The target is an acyl-CoA thioesterase from Acidobacteriota, or possibly one domain of it.

Target sequence: MFVNRKRILIEFGDCDPADIVFFANYFRWFDDCTTALFLAAGLPVRNLFKSYGVMGIPIVDARARFITPSTHGDELEVESRITELRKSSFVITHRFFRKGELTLEGQETRVWAAAHPTESNRMKAVPLPREVIEKLSQNAKPAGRKASRRGARSHH

Starting minibinder: RELSEREFAALNRWLFRFASAEVQFRNGEMHVSYSREGGDSRLVLEPRDGRWRLLRAARRRRR

Predicted structure:
């Protein structure tokens, strides 16, 4: 799966009184990064209803593992990738780096959701279309990049 | 019982002190898991009136 990269500059308002990023902000940044990943895959979230009749990709599970705190003025680089594709759901993994060191690892489980046919304000999970699966899998190409096989096989 | 603002701010710092600390949001609940010598701990909190209230706390001893 391809990796999307996004930079985040940590602002004073992102931190608690001890000048450490307040943990809830990472979950907001997960959503920003997933939106950016979908755009990069050719699936702008704002276009999903018109293109596929779905209302969105709501989160059903989100979690984070905390490694090293970050503070005001730090710049984070976030690597985001889809790590699982299921019939009607998918998993995105986010890895937050500060100066090349992993500081936090996040995971979201989201569903491909259409409007509920009879109940307003409700959504129903529906299967991912084939073309969506293909677009989300497009970075599986073995050629075209200068990158060769890395020492860590699990990343191929 | 409800967490005070100080206890909640302390939680933020504690997340970075424990090995394998994890926060999970699911079904409107916040689950906080961490490991320390002697076992694993899990806290479950729910939002109430703009604050977080502890619903459950459990500890499993390592064997």
């Amino acid at each position: 799966m391809f990796v999307n990269r996004k930079r985040i500059l940590i602002e004073f308002g992102d931190c608690d009184p001890a000048d450490i990023v307040f943990f809830a902000n990472y979950f907001r940044w997960f959503d920003d990064c997933t939106t950016a990943l979908f755009l990069a895959a050719g699936l702008p979230v704002r276009n999903l209803f018109k293109s596929y009749g779905v209302m969105g990709i709501p989160i059903v599970d989100a979690r984070a593992r905390f490694i090293t705190p970050s503070t005001h003025g730090d710049e984070l680089e976030v690597e985001s990738r889809i790590t699982e594709l299921r019939k009607s759901s998918f998993v995105i993994t986010h890895r937050f780096f500060r100066k090349g060191e992993l500081t936090l690892e996040g995971q979201e489980t989201r569903v491909w959701a259409a409007a509920h046919p009879t109940e307003s304000n409700r959504m129903k999970a529906v299967p991912l279309p084939r073309e969506v699966i293909e677009k989300l899998s497009q970075n599986a190409k073995p050629a075209g990049r200068k990158a060769s096989r890395r020492g860590a096989r699990s990343h191929h | 019982r409800e967490l005070s603002e100080r206890e909640f701010a302390a939680l933020n710092r504690w997340l970075f002190r424990f090995a394998s600390a994890e926060v999970q949001f699911r079904n409107g609940e916040m689950h906080v898991s961490y490991s320390r010598e002697g076992g694993d701990s899990r806290l479950v909190l729910e939002p109430r009136d703009g604050r977080w209230r502890l619903l459950r706390a459990a500890r499993r001893r390592r064997r």

All structures and binding outcomes here are computed predictions, and none has been tested by experiment.

## Mutant 1: E22F, V23I, F25W

All three changes fall in the binder's first strand. E22 lies against target R63, V23 against target F23, F27 and F66, and F25 against target F23 and F27. The backbones of V23 and F25 also pair with target A64 and A62.

Relative to the starting design, which is the first baseline, predicted binding deteriorates sharply. No reliable bound structure emerges. Every replacement is larger, so crowding may disrupt the strand pairing, though no single change can be blamed.

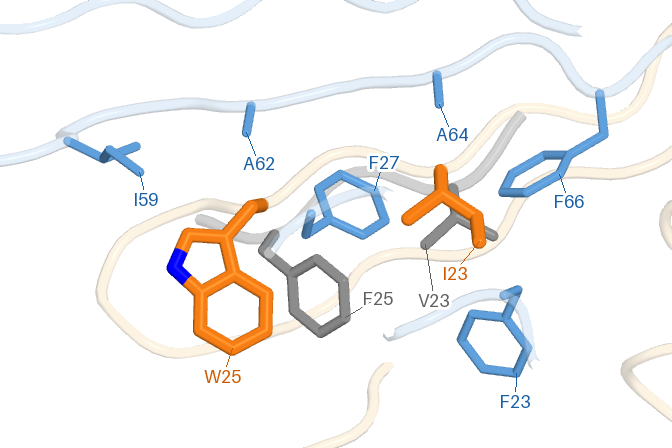
V23I and F25W near target F23, F27, A62, A64 and F66, with old side chains gray, new ones orange and target residues blue. The close-ups each come from a single predicted structure, whose polar contacts are dashed; the text counts only contacts that most of the models share.

## Mutant 2: F16N, A58V

F16, in the binder's helix, rests on target I20, F66, I67, T68 and P69. A58, in the fourth strand, has no consistent contact with the target.

With these changes, predicted affinity falls, and the binder's placement becomes uncertain. A small polar amide is probably a poor substitute for a ring on this largely nonpolar patch, although A58V could also affect the fold.

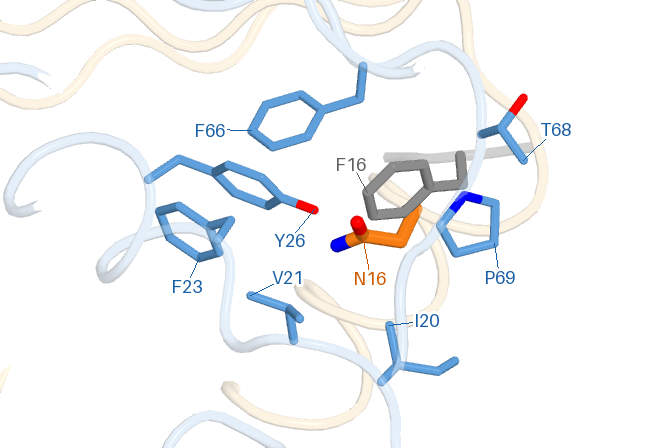
F16N near target I20, F66, T68 and P69.

## Mutant 3: N12R, F25L

Binder N12 hydrogen-bonds from the helix to target D16 and the backbone of V21 and F23, while touching target F22 and F23. Binder F25 meets target F23 and F27.

Against the baseline, this mutant likely loses on binding by a wide margin, and it finds no dependable position. Arginine could in principle pair with target D16, but may be too long to reproduce asparagine's close hydrogen bonds. Leucine also offers less surface to the target's rings.

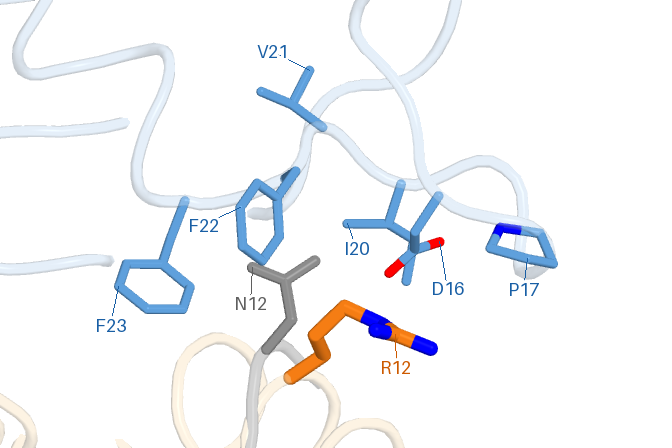
N12R near target D16, V21, F22 and F23.

## Mutant 4: A9Q, R13A, A19P

In the binder's helix, A9 grazes target D16, and R13 grazes target D16, A18 and I20. A19 sits in the following loop without a lasting target contact.

Owing to these changes, the modelled complex strengthens. Q9 reaches target P17, A13 only brushes target I20, and P19 stays clear of the target, while binder F25 loses contact with target F23. The added reach of glutamine or a stiffer loop from proline might help, but their effects cannot be separated. All three changes carry forward as the new baseline.

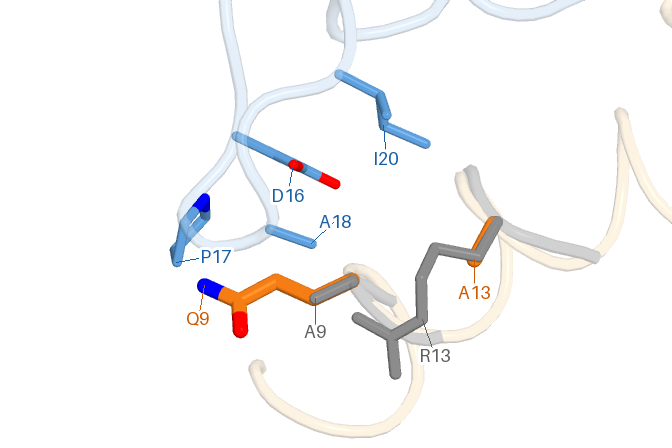
A9Q and R13A near target D16, P17, A18 and I20.

## Mutant 5: F16N, F25L

In this baseline, binder F16 covers target I20, F66, T68 and P69. Binder F25 touches target F27 and pairs with the backbone of target A62.

The pair of changes makes predicted binding much weaker, leaving no trustworthy bound structure. Removing rings from both helix and strand plausibly costs too much nonpolar contact.

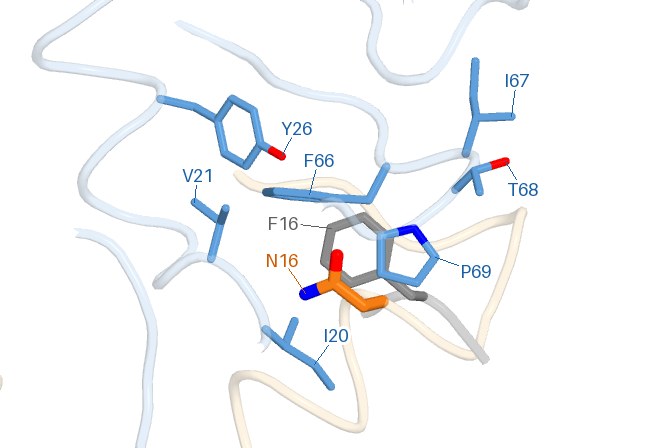
F16N near target I20, F66, T68 and P69.

## Mutant 6: F16N, M30Y

The change at binder F16, on the target's I20 and F66 patch, is combined with one at M30, which touches target F23 from the second strand.

For this combination, predicted binding deteriorates greatly relative to the baseline. N16 keeps target I20 and P69 and hydrogen-bonds to the backbone of target V21, but gives up F66 and T68. Y30 spreads across target F23, A24 and F27. Binder W52 gains target A24, while binder N12 stops packing against target F23. The lost ring at position 16 may outweigh these gains, so the result says little about Y30 itself.

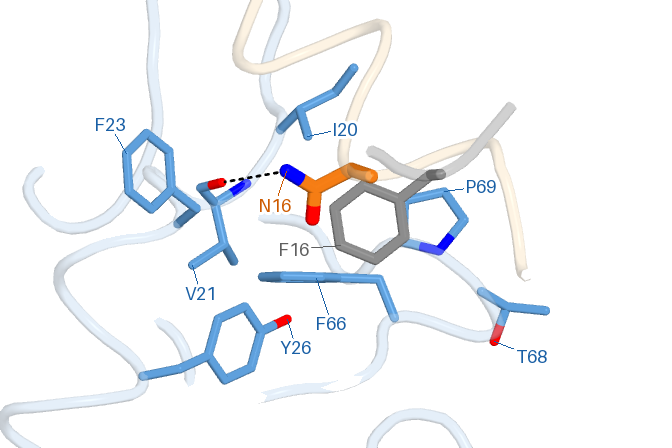
F16N near target I20, V21, F66, T68 and P69.

## Mutant 7: F16N, R17F

Binder F16 lies on target I20, F66, T68 and P69, whereas its helix neighbor R17 makes no regular contact.

With F16N and R17F, computed affinity falls steeply. N16 retains only target I20 and P69, and F17 does not engage the target. A ring placed one residue along the helix points in another direction, which probably explains why it cannot stand in for F16.

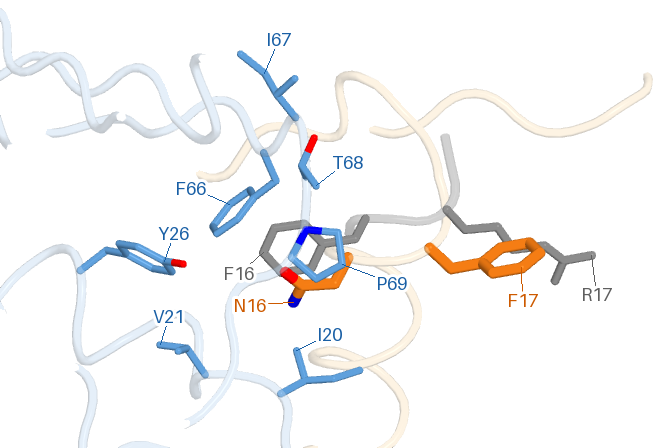
F16N and R17F near target I20, F66, T68 and P69.

## Mutant 8: L15F, A21S, V23L

Binder L15, in the helix, and V23, in the strand, both touch target F23 and F66, and V23 also reaches target F27. Binder A21, in the loop, shares a backbone hydrogen bond with target F66.

Against the baseline, this mutant likely loses heavily on binding. Its position on the target is unresolved. Enlarging two side chains that face the same target rings may overfill the space, and serine's part is unknown.

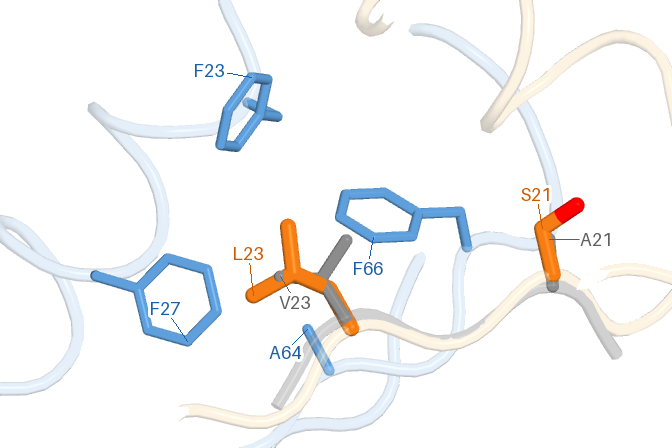
V23L and A21S near target F23, F27, A64 and F66.

## Mutant 9: L15I, F16N, F25L

Binder L15 contacts target F23 and F66, F16 covers the patch from target I20 to P69, and F25 meets target F27.

Owing to these changes, the predicted complex weakens markedly and has no well-defined arrangement. F16N and F25L already fare poorly together, so little can be learned about isoleucine at position 15 beyond its failure to compensate.

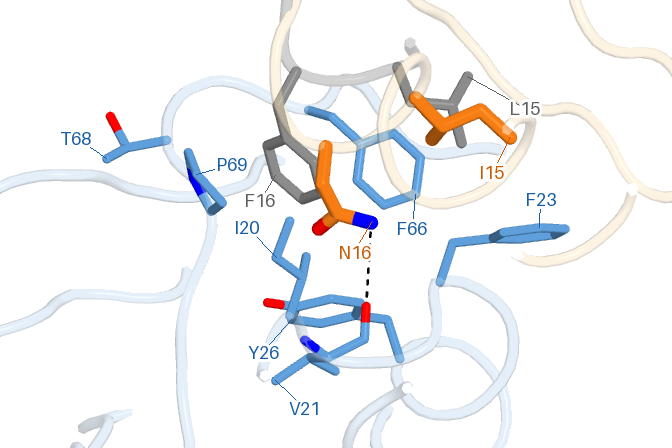
F16N and L15I near target I20, F23, F66 and P69.

## Mutant 10: F8Y, F25G

Binder F8 sits early in the helix against target F22 and F23. Binder F25 combines contact to target F27 with backbone pairing to target A62.

These changes make predicted binding far weaker, with no credible placement. Glycine removes the side chain and tends to loosen a strand, while tyrosine brings a hydroxyl to a nonpolar surface. Either could be responsible.

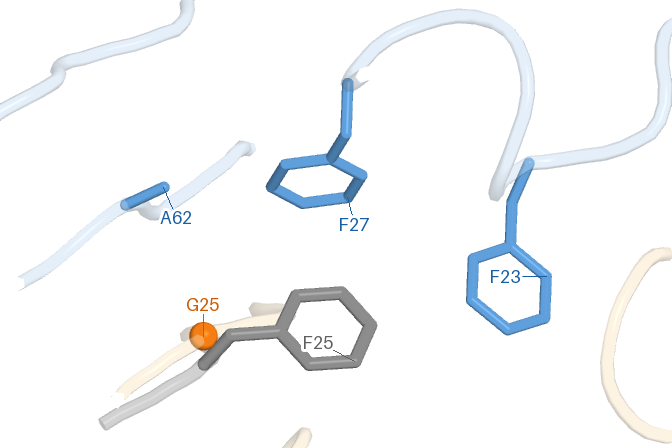
F25G near target F23, F27 and A62.

## Mutant 11: Q9M, F18Y

Binder Q9 touches target P17, and F18, in the binder's loop, has no stable target contact.

Relative to the baseline, predicted binding is essentially unchanged. M9 rests on target F22 instead of P17, and Y18 just skims target F66. These peripheral positions seem to tolerate some variation, with one contact traded for another. Neither change is kept.

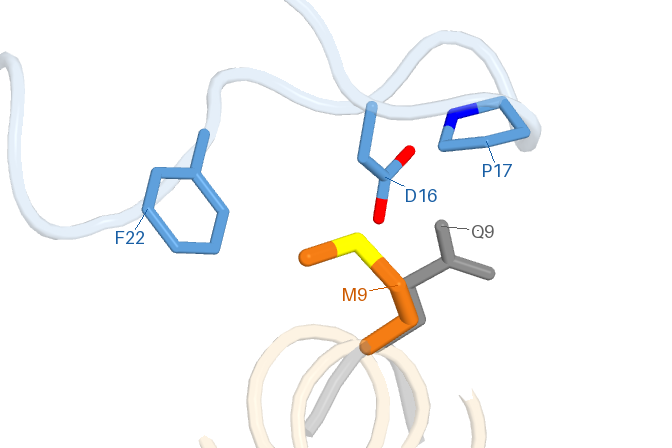
Q9M near target D16, P17 and F22.

## Mutant 12: F16N, Q24R

Binder F16 covers the target patch around I20 and F66. Q24, in the binder's first strand, hydrogen-bonds to target D61 and lies against D61 and R63.

With this pair, predicted affinity falls. N16 again holds only target I20 and P69. R24 forms a salt bridge with target D61, but also sits against the like-charged R63. Binder S20 gains hydrogen bonds to target R65 and the F66 backbone. The new polar contacts may offset part of the loss at position 16, since the drop is smaller than in most F16N mutants.

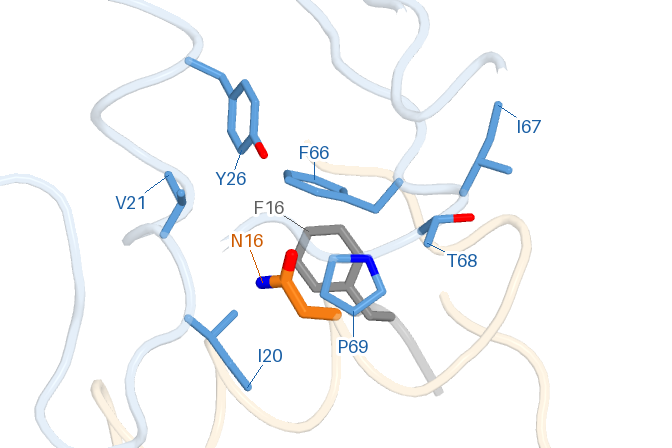
F16N near target I20, F66, T68 and P69.

## Mutant 13: F8Y, L15A

Both changes lie on the face of the binder's helix that meets target F23. F8 also touches target F22, and L15 touches target F66.

Against the baseline, the mutant likely loses badly on binding, and no convincing complex forms. Alanine probably leaves a gap beside the target's rings, though the tyrosine may contribute too.

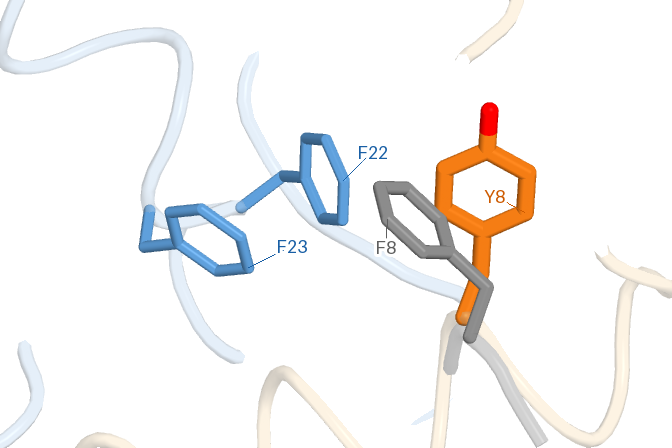
F8Y near target F22 and F23.

## Mutant 14: L15A, E22W

Binder L15 fits against target F23 and F66. In this baseline, binder E22 only skirts the target strand from R63 to F66.

Owing to these changes, the modelled complex weakens severely and its geometry is uncertain. The result fits a need for more than alanine at position 15. Tryptophan also removes a negative charge near target R63 and R65, which may add to the cost.

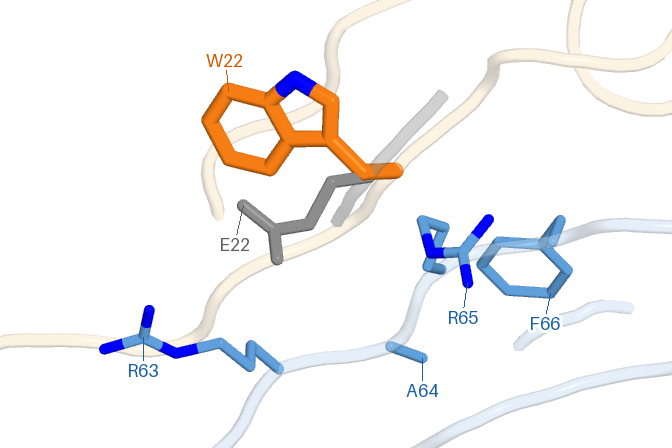
E22W near target R63, A64, R65 and F66.

## Mutant 15: N12F, Q24R

Binder N12 hydrogen-bonds to target D16 and the backbone of V21 and F23, and binder Q24 hydrogen-bonds to target D61.

The two changes make predicted binding much weaker, and the binder has no reliable placement. Q24R is compatible with a defined complex in mutant 12, so suspicion falls mainly on N12F. Its ring cannot supply the hydrogen bonds and may leave the target's polar groups buried without partners.

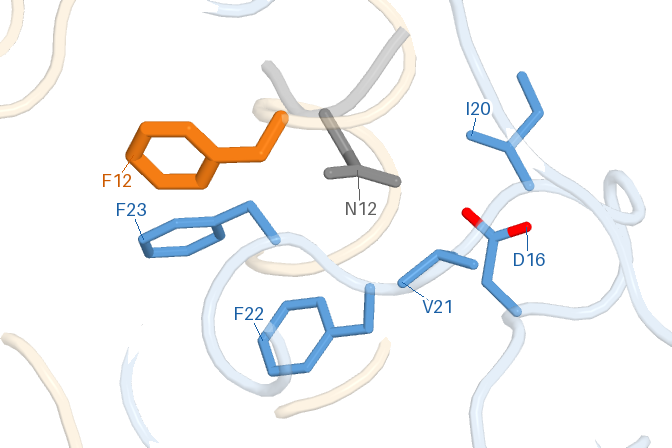
N12F near target D16, V21, F22 and F23.

## Mutant 16: F16I, F18V, F25Y

Binder F16 lies on target I20, F66, T68 and P69, F18 is largely clear of the target, and F25 touches target F27.

For this set, predicted binding deteriorates sharply relative to the baseline, and no firm bound structure appears. Isoleucine keeps position 16 nonpolar and tyrosine keeps position 25 aromatic, so exact shape may matter as well as chemical class. An effect of F18V on the loop cannot be excluded.

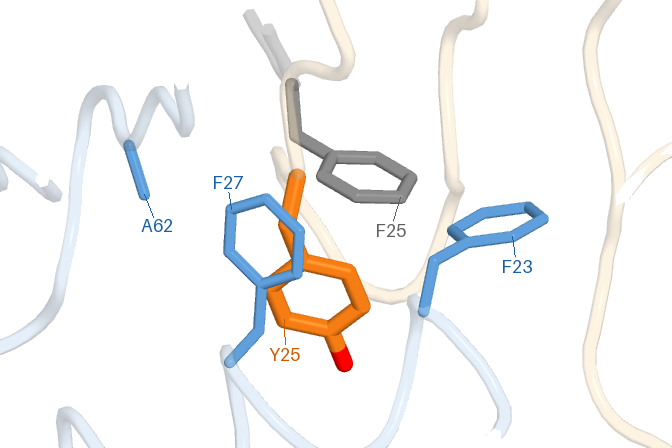
F25Y near target F23, F27 and A62.

## Mutant 17: F8L, M30Y

Binder F8 rests on target F22 and F23, and binder M30 reaches target F23 from the second strand.

With F8L and M30Y, predicted affinity rises substantially. L8 touches only target F22, while Y30 lies against target F23 and F27. Binder E5 picks up target P17, Q9 shifts from target P17 to A18, and F16 regains target I67. Binder N12 stops packing against target F23, and binder A21 loses its backbone bond to target F66.

Tyrosine plausibly covers the target's rings better than methionine, and the smaller leucine may let the helix settle differently. Neither is tested alone, although mutant 6 shows that Y30 does not make up for F16N. Both changes enter the new baseline.

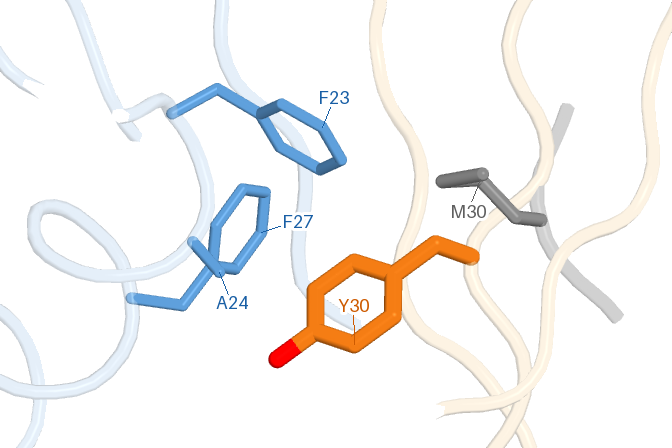
M30Y near target F23, A24 and F27.

## Mutant 18: F16K, A21K, W52Y

Binder F16 now spans target I20 and F66 through P69, and A21 only grazes target A64, R65 and F66. W52, in the binder's fourth strand, covers target F22, F23 and A24.

Against the baseline, this mutant likely loses a great deal of binding. K16 keeps only target I20 and P69, K21 touches target F66, and Y52 holds only target F22. Binder E5, L15 and E22 also lose their packing against target P17, F66 and R63, respectively. Replacing two broad rings with a charged chain and a smaller ring probably leaves too much nonpolar surface uncovered.

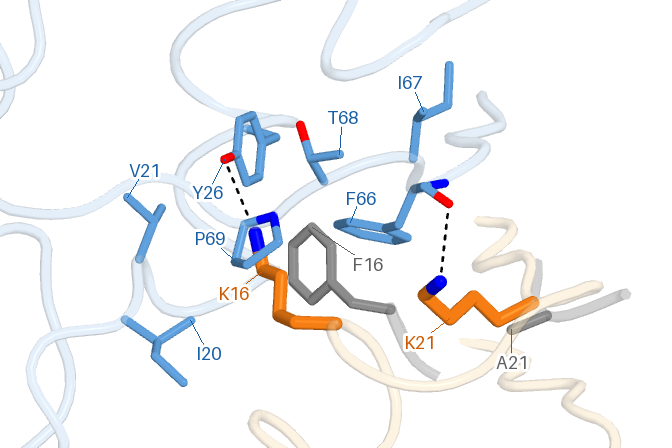
F16K and A21K near target I20, F66, I67, T68 and P69.

## Mutant 19: L15Q, V23L

Binder L15 touches target F23 and F66. Binder V23 meets target F23, F27 and F66 and pairs with the backbone of target A64.

Owing to these changes, the predicted complex weakens greatly. Q15 keeps target F66 but loses F23, which binder N12 touches again. L23 preserves all of valine's contacts. A polar amide among the target's rings is therefore the likelier cause, although leucine might strain the fit without altering its partners.

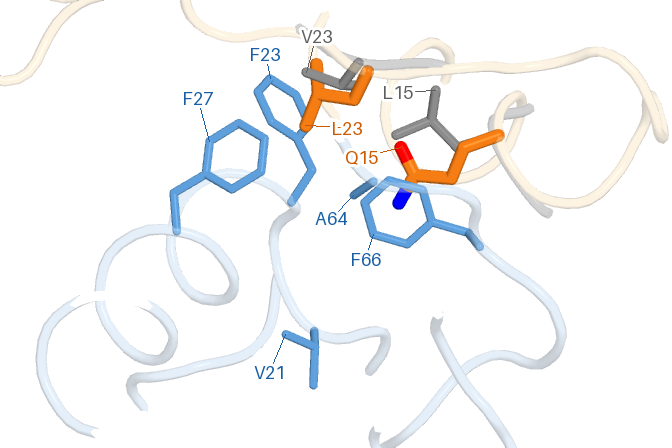
V23L and L15Q near target F23, F27, A64 and F66.

## The resulting design and what the target favors

The best design overall is mutant 17, which carries F8L, A9Q, R13A, A19P and M30Y. Its interface is modelled with confidence, and it is predicted to bind far better than the starting design.

Final sequence: RELSERELQALNAWLFRFPSAEVQFRNGEYHVSYSREGGDSRLVLEPRDGRWRLLRAARRRRR

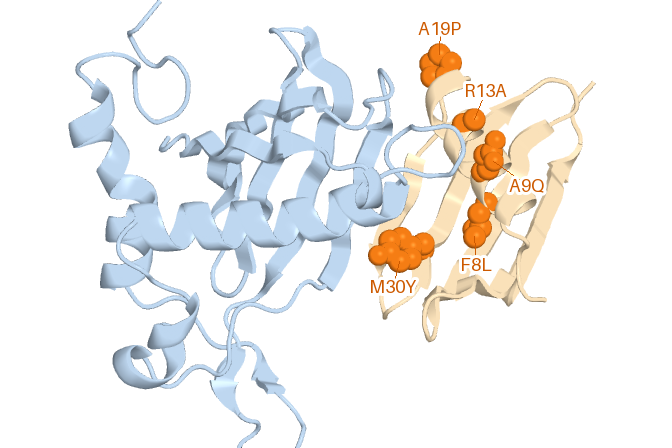
The whole final complex, with the target pale blue, the binder pale orange and side chains that differ from the start shown as orange spheres.

The predictions favor a binder that surrounds target F22, F23, F27 and F66 with closely fitted nonpolar side chains. Binder L15 and V23 supply aliphatic contact to F23 and F66, while F25, Y30, L45 and W52 cover the target's helix and adjoining F22. Leucine at position 8 together with tyrosine at 30 gives the largest predicted gain. Position 16 appears to need phenylalanine to span target I20 and F66 through P69, as every mutant carrying asparagine, isoleucine or lysine there fares worse.

The favored polar contacts are equally specific. A compact asparagine at binder position 12 bonds to target D16 and the nearby backbone. The binder's first strand pairs with target A62 and A64, with Q24 bonding to target D61 and E22 forming a salt bridge with target R63. Binder positions 9 and 18 appear more forgiving.

The predictions argue against small or polar residues at binder positions 15 and 16, bulky residues at 12, enlargement at 23, and replacement of F25. Because every mutant combines changes, these preferences are inferences, best supported where the same pattern recurs with different partners.